Comparing antibody variants against urease subunit gamma

The target is urease subunit gamma from Corynebacterium glutamicum.

Target sequence: MHITPREQEKLMIVVAADLARRRKDRGLKLNHPEAVALITYELIEGARDGRTVADLMSWGSTILTRDDVLEGIPEMIPDIQVEATFDDGTKLVTVHNPIR

Starting antibody Fv, numbered sequentially along each chain: VH: QVQLVESGGGVVRPGRSLRLSCAASGFPFKYTSMNWVRQAPGKGLEWVAYISPDGSEKYYRDSVKGRFTISRDDSKNTLYLQMNSLRTEDTAVYYCARAHVIHMPIGQGYEIMDVWGLGTTVTVSS VL: DIVMTQSPLSLSVTPGEPASISCRSSQSLEDDFGNNHLDWYLQKPGHSPQLLIYLAKYLFSGVPDRFSGSGSGTEYTLKISRVEAEDVGVYYCMQAYEFSYTFGQGTKLEIK

Structure prediction before any mutation:
Amino acid sequence: MHITPREQEKLMIVVAADLARRRKDRGLKLNHPEAVALITYELIEGARDGRTVADLMSWGSTILTRDDVLEGIPEMIPDIQVEATFDDGTKLVTVHNPIR
Amino acid sequence: QVQLVESGGGVVRPGRSLRLSCAASGFPFKYTSMNWVRQAPGKGLEWVAYISPDGSEKYYRDSVKGRFTISRDDSKNTLYLQMNSLRTEDTAVYYCARAHVIHMPIGQGYEIMDVWGLGTTVTVSS
Amino acid sequence: DIVMTQSPLSLSVTPGEPASISCRSSQSLEDDFGNNHLDWYLQKPGHSPQLLIYLAKYLFSGVPDRFSGSGSGTEYTLKISRVEAEDVGVYYCMQAYEFSYTFGQGTKLEIK
Repeated sequence: MHITPREQEKLMIVVAADLARRRKDRGLKLNHPEAVALITYELIEGARDGRTVADLMSWGSTILTRDDVLEGIPEMIPDIQVEATFDDGTKLVTVHNPIR
Repeated sequence: QVQLVESGGGVVRPGRSLRLSCAASGFPFKYTSMNWVRQAPGKGLEWVAYISPDGSEKYYRDSVKGRFTISRDDSKNTLYLQMNSLRTEDTAVYYCARAHVIHMPIGQGYEIMDVWGLGTTVTVSS
Repeated sequence: DIVMTQSPLSLSVTPGEPASISCRSSQSLEDDFGNNHLDWYLQKPGHSPQLLIYLAKYLFSGVPDRFSGSGSGTEYTLKISRVEAEDVGVYYCMQAYEFSYTFGQGTKLEIK
């Protein structure tokens, strides 16, 4: 079975976000790649759920708090940007200061 | 607000040294990569040097390797460029610019120079 | 080093009319995920450079939507749909694919 680079990207996001979720549920503070993956995944799924770009940009800063991550992680992640699929096409979602 | 202020420029003879400073404020400097970019009079932009947040990665344009040293002092929120063995070709306005990171799905960040200082002028002449 | 070549080097435009600036790289700037590591800057007279577009196509925050970027691989274009007086200055493309980062020669945009 051949998986295209884009299909590989989507699979990696899902797997990384699932792992990050399991670690968070166990009470672990997330590291840099875990925080990015989890927020990215939630934004992609929110778009498929029919939420608007404006809603996701606002909500995206509420997915993780400073207490959910290791020290310094919020400052290492000043912006997250995702091209996500909405009912009416692919659009850019940018979340500024996603971990507050 | 995000601000970068360069200082330390001046007029010097070839072979001499200068140290440029860039005072940063309004962002987490400790977690931010930084660049120096220069512009000779009437000429285009020329990237000079880069430093990672922890200082472990430093990169230089070939024409300044061995003569210039980029460094940072996170306790002072200050970026430095030590310029040794200056040549007339080093005459330029020197800008500092932050490398602001935008994260994308696979955790691979892209750095953009979104905020620049006003520049400090270095003139190397006999 | 990756050589960046801009054309034209100078451009004179009537206000309200479109403008187009090309940038060519000596090697591909496209990464394995299809992202093109090419940024556009404007330097207005007497000012520091300012970022307009990153990754070839994304508009930087606060930049008017009359600016757009396109291209991939070795060829890139900056377009201004309706030139305004405030758009005067020198436009630079820059590759951020590998160190040393390199700029094009610049394109001076003037109003006629």

All structures and binding effects described here are computed predictions, not measurements.

Problem: Evaluate H to R at heavy-chain position 103, with P to H at 105, against the starting design.

Solution: The variant probably underperforms by a wide margin. In the starting CDR-H3 loop, H103 rests against target H32, V36, I77 and I80 and pairs its backbone with target D79 and Q81, while heavy-chain P105 touches target I13 and T40. The mutated antibody cannot be placed reliably, so its contacts offer no explanation.

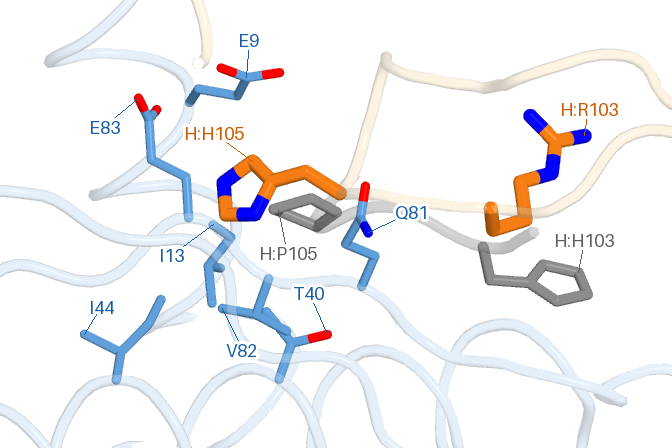
Heavy-chain H to R at 103 and P to H at 105 are shown with target I13, T40 and Q81, with old side chains gray, new ones orange and target residues blue. Throughout, dashed lines are the polar contacts of just the one model drawn; the description keeps to bonds found in a majority of the models.

Problem: Is it true that three heavy-chain mutations, Y to N at position 31, H to R at 100 and H to N at 103, would leave binding unaffected?

Solution: No, predicted binding drops sharply. Heavy-chain Y31 originally covers target G72, E75 and M76, and heavy-chain H100 meets target P78 and D79. Replacing three contacting rings may remove too much packing, but no dependable complex emerges.

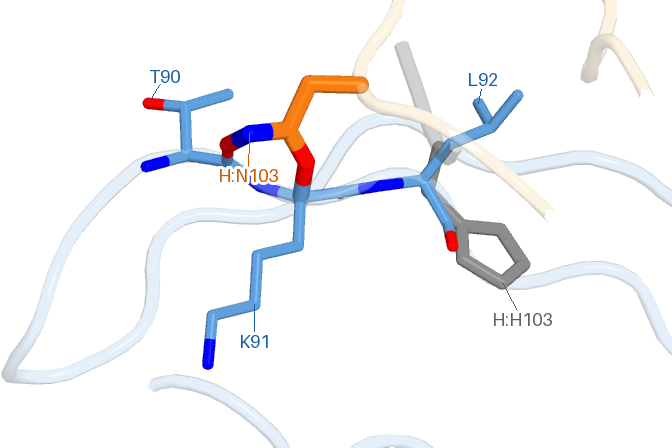
Heavy-chain H to N at 103 appears with target T90, K91 and L92, the old binder overlaid on the new pose.

Problem: What would you expect H to R at heavy-chain position 100, alone, to do to binding?

Solution: Probably weaken it. Arginine keeps the packing on target P78, bonds to its backbone and turns the hydrogen bond with target D79 into a salt bridge. Meanwhile heavy-chain H103 trades a bond to the target's M76 backbone for one to D79. These seemingly favorable contacts do not explain the predicted loss.

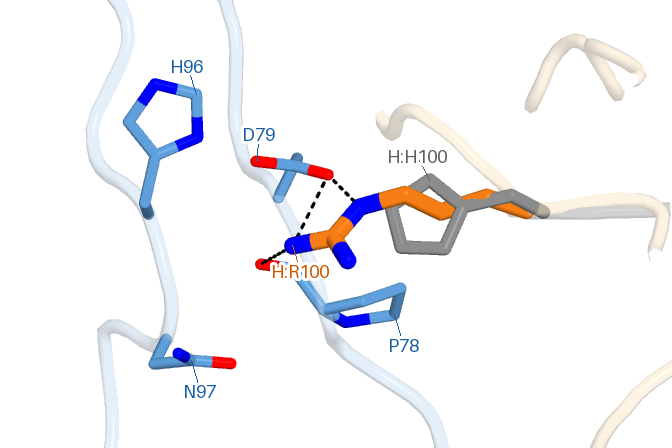
Heavy-chain H to R at 100 is shown with target P78 and D79.

Problem: Rate M to Q at heavy-chain position 104 with Y to L at light-chain position 58: helps, hurts or neutral?

Solution: The pair is predicted to hurt. Glutamine adds a hydrogen bond to target Q81, which methionine only grazes. Leucine, however, loses tyrosine's hydrogen bond to target E83 and most of its packing on E83 and L92, which may outweigh that gain.

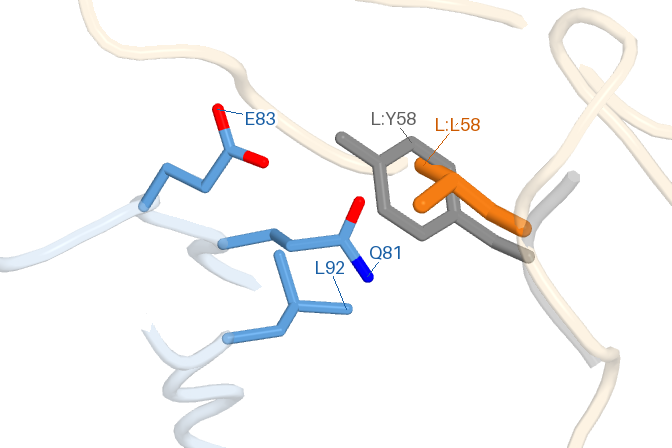
Light-chain Y to L at 58 is shown with target Q81, E83 and L92.

Problem: Describe how a variant with G to L at heavy-chain position 107 and G to Q at 109 binds, compared with the starting design.

Solution: It is predicted to bind slightly more tightly and becomes the best design so far. Neither glycine holds a lasting contact. Leucine reaches the nonpolar target residues P33 and V36, while glutamine only brushes target H32. Added packing may help, though neither mutation is tested alone.

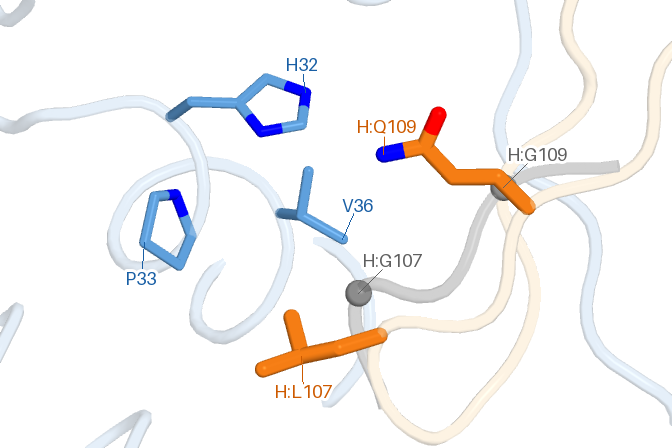
Heavy-chain G to L at 107 and G to Q at 109 appear with target H32, P33 and V36.

Problem: Evaluate P to L at heavy-chain position 105 against the best design so far.

Solution: It is predicted to outperform that design and is carried forward. Proline touches target T40 and V82, whereas leucine touches E9 and T40. The backbones of heavy-chain I106 and L107 both gain hydrogen bonds to target E9, suggesting that removing proline's rigid ring lets the loop settle against this helix.

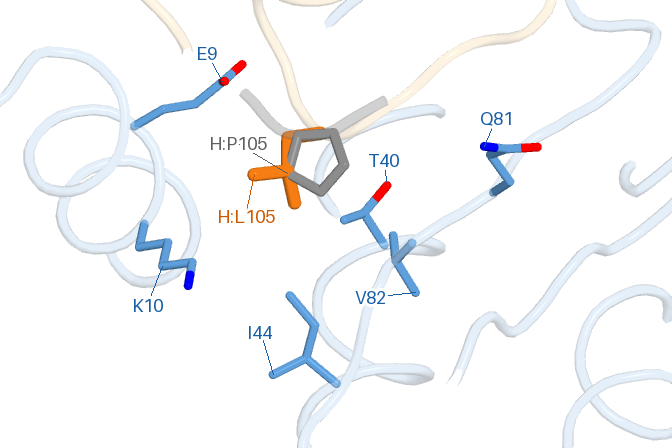
Heavy-chain P to L at 105 is shown with target E9, T40 and V82.

Problem: Is it true that H to R at heavy-chain position 100, L to G at 105 and I to F at 106 would leave binding unaffected?

Solution: Yes, predicted binding is essentially unchanged, and the mutations are not kept. Glycine gives up most of leucine's packing, while phenylalanine extends its position's contacts to target A16 and P33. Arginine again forms a salt bridge with target D79. Gains and losses may cancel.

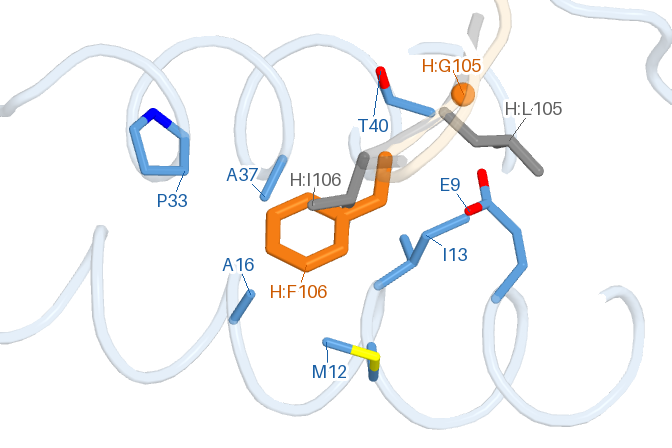
Heavy-chain L to G at 105 and I to F at 106 appear with target E9, A16, P33 and T40.

Problem: What would you expect from Y to E at heavy-chain position 31 with L to V at 107?

Solution: Much weaker binding is expected. The tyrosine lies against target G72, E75 and M76, and the leucine against E9 and M12. Target E75 might repel the incoming glutamate, but the new complex is too uncertain to confirm this.

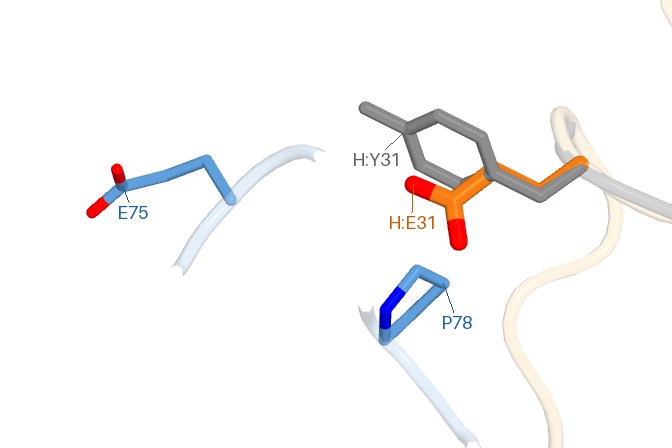
Heavy-chain Y to E at 31 appears with target E75 and P78, the old binder overlaid on the new pose.

Problem: Rate Q to S at heavy-chain position 108 with K to Y at light-chain position 57: helps, hurts or neutral?

Solution: It hurts predicted binding. Serine preserves glutamine's hydrogen bonds to target E9 but not its packing. Uncharged tyrosine loses lysine's salt bridge with target E83, and light-chain Y58 stops packing there too. Either site could account for the decline.

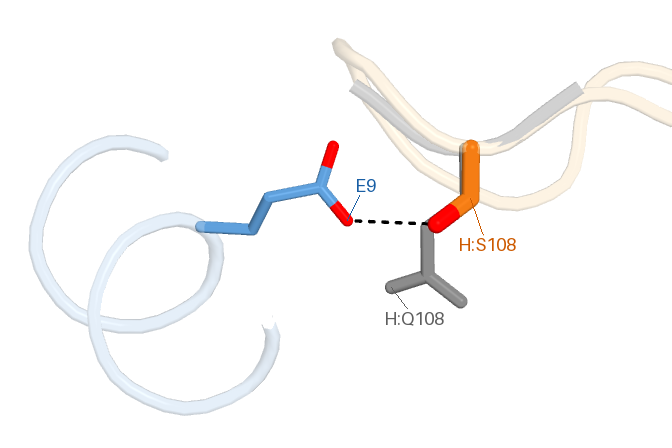
Heavy-chain Q to S at 108 is shown with target E9.

Problem: Describe binding after M to S at heavy-chain position 104, L to K at heavy-chain 105 and G to W at light-chain 34.

Solution: Modelled binding is far weaker than in the best design so far. Serine swaps packing on target Q81 for a bond to its backbone, and tryptophan adds packing on target P5 and R6. Lysine loses leucine's contact with target T40, and heavy-chain I106 and L107 lose their backbone bonds to target E9. A charge may fit poorly here.

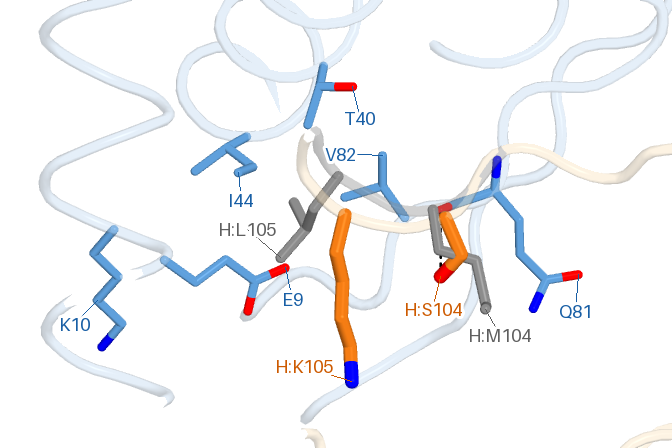
Heavy-chain M to S at 104 and L to K at 105 appear with target E9, T40 and Q81.

Problem: Evaluate V to R at heavy-chain position 101, L to H at 105 and Q to I at 108 against the best design so far.

Solution: The variant probably underperforms. Arginine touches target P78 as valine does, and histidine adds hydrogen bonds to target R6, T40, Q81 and E83. Nonpolar isoleucine, though, loses glutamine's hold on target E9, as does light-chain F33. Those losses may outweigh the new bonds.

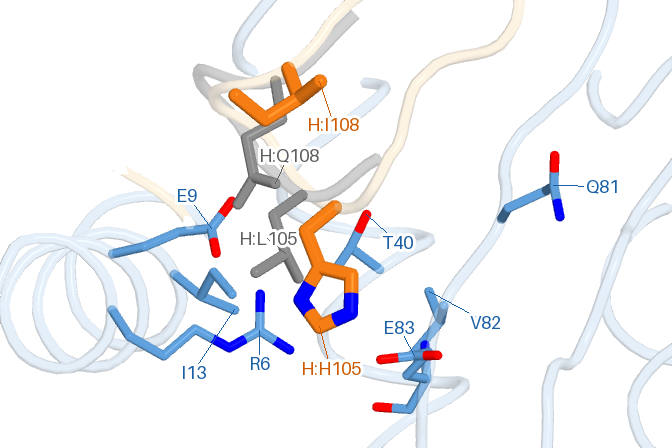
Heavy-chain L to H at 105 and Q to I at 108 appear with target R6, E9, T40 and E83.

Problem: Is it true that H to L at heavy-chain position 100, H to T at 103 and L to Y at 105 would leave binding unaffected?

Solution: No, predicted binding rises slightly, and all three are carried forward. Tyrosine adds packing on target I13, I44 and V82, backbone bonds to T40 and Q81, and a bond to the E83 backbone. Leucine keeps target P78 but loses the D79 bond. Threonine retains target V36 and the backbone pairing, shedding histidine's other contacts. Tyrosine's reach across helices and strand may offset these losses.

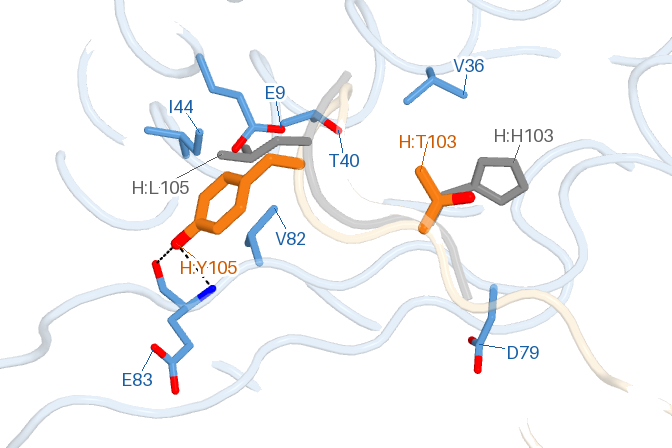
Heavy-chain H to T at 103 and L to Y at 105 appear with target V36, T40, I44 and V82.

Problem: What would you expect from T to W at heavy-chain position 103, Y to H at heavy-chain 105 and D to V at light-chain 32?

Solution: Predicted binding weakens greatly. The aspartate only skims target P5, but the threonine and tyrosine both pair with the target strand. Tryptophan might crowd that pairing and histidine fill less space, though no trustworthy arrangement emerges to check.

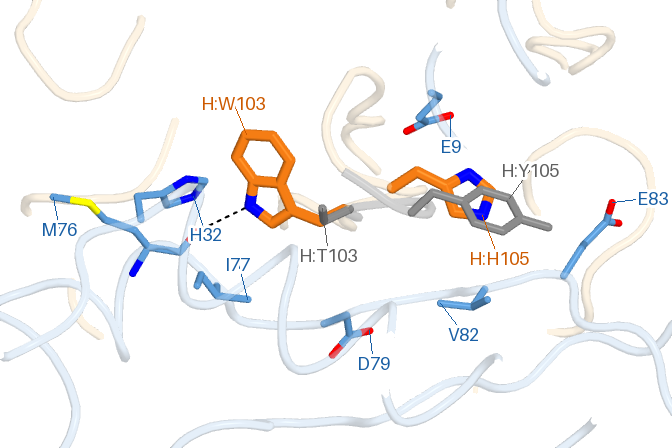
Heavy-chain T to W at 103 and Y to H at 105 appear with target H32, D79 and V82.

Problem: Rate P to L at heavy-chain position 28, with K to R at light-chain 57 and Y to W at light-chain 58: helps, hurts or neutral?

Solution: It hurts computed binding badly. Leucine keeps proline's contact with target E75, and arginine restores a salt bridge to target E83, which lysine now scarcely reaches. Tryptophan still covers target E83 and L92 but loses tyrosine's hydrogen bond. That loss may matter, as may reduced heavy-chain packing on target T40, G72 and P78.

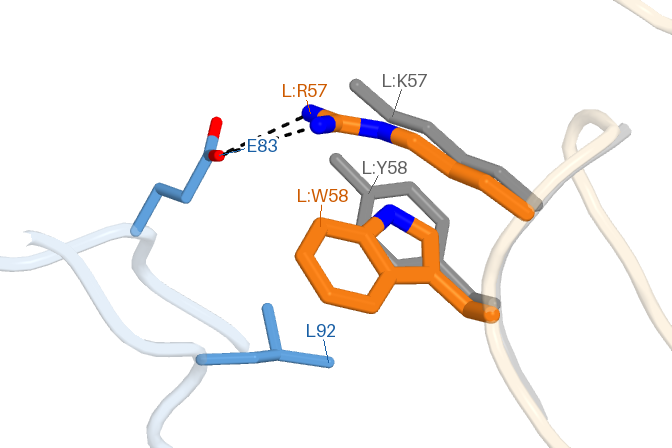
Light-chain K to R at 57 and Y to W at 58 appear with target E83 and L92.

Problem: Describe binding after I to H at heavy-chain position 102 and G to W at light-chain position 34.

Solution: It is predicted to be far weaker than in the best design so far. Histidine keeps isoleucine's contact with target Q81 and adds packing and a hydrogen bond at D79. Tryptophan leans on target R6, which glycine hardly meets. Light-chain Y58 loses packing on target E83, but the contacts do not explain so large a drop.

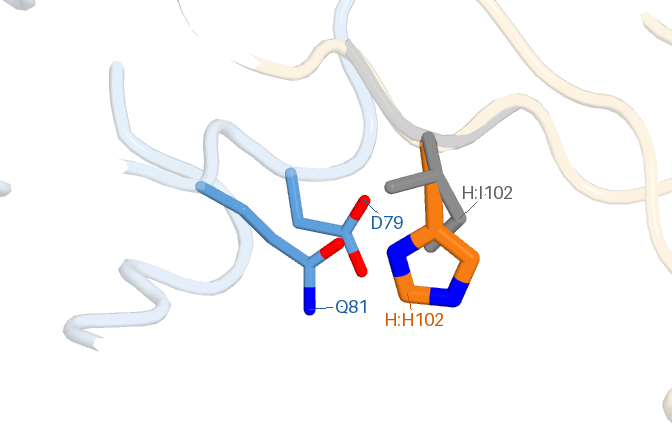
Heavy-chain I to H at 102 is shown with target D79 and Q81.

Problem: Evaluate P to K at heavy-chain position 28, T to H at heavy-chain 103 and Y to K at light-chain 54 against the best design so far.

Solution: The variant probably underperforms severely. Heavy-chain K28 still touches target E75, and histidine regains target M76, I77 and I80. Light-chain K54, in the framework, keeps the hydrogen bond to target Q81 without tyrosine's packing. Heavy-chain Y105 loses its backbone bonds to target T40 and Q81, suggesting a less well seated loop.

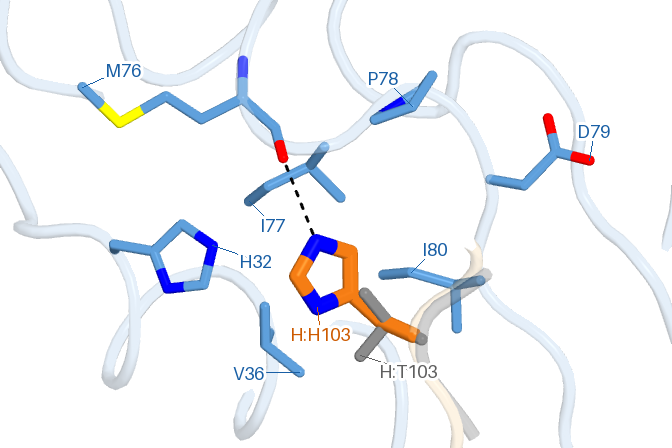
Heavy-chain T to H at 103 is shown with target V36, M76, I77 and I80.

The best design overall carries five heavy-chain mutations: H to L at position 100, H to T at 103, P to Y at 105, G to L at 107 and G to Q at 109. It is predicted to bind far better than the start, with a confidently modelled interface.

Final sequence: VH: QVQLVESGGGVVRPGRSLRLSCAASGFPFKYTSMNWVRQAPGKGLEWVAYISPDGSEKYYRDSVKGRFTISRDDSKNTLYLQMNSLRTEDTAVYYCARALVITMYILQQYEIMDVWGLGTTVTVSS VL: DIVMTQSPLSLSVTPGEPASISCRSSQSLEDDFGNNHLDWYLQKPGHSPQLLIYLAKYLFSGVPDRFSGSGSGTEYTLKISRVEAEDVGVYYCMQAYEFSYTFGQGTKLEIK

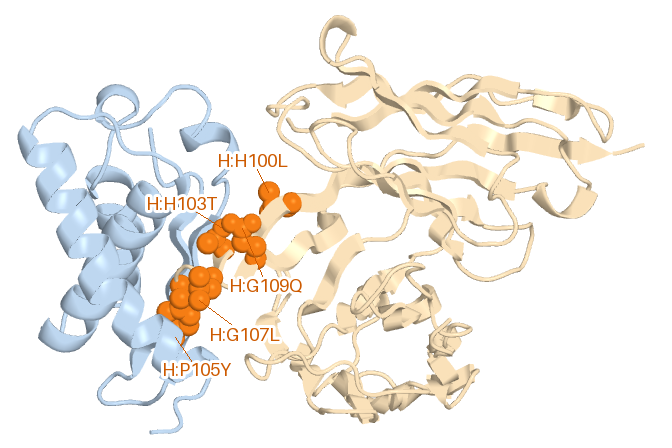
The final complex shows the target in pale blue and the binder in pale orange, with side chains that differ from the start as orange spheres.

The predictions favor a CDR-H3 that pairs its backbone with the target strand at D79 and Q81 while packing against the neighboring helices. On the heavy chain, that means uncharged residues at 100 to 104, compact threonine sufficing at 103, and leucine or tyrosine at 105. Nonpolar side chains at 106 and 107 cover target M12, and their backbones join heavy-chain Q108 in bonding to target E9. Around this loop, the favored design keeps tyrosines at heavy-chain 31 against target E75 and M76, at light-chain 54 against target Q81, and at light-chain 58 against target E83 and L92.

Single mutations argue against arginine at heavy-chain 100 and proline at 105. Histidine or lysine at heavy-chain 105, tryptophan at light-chain 34 and replacements of the three surrounding tyrosines appear only in poorer variants, though always alongside other mutations. The predictions generally favor preserving packing and backbone bonds over adding a salt bridge.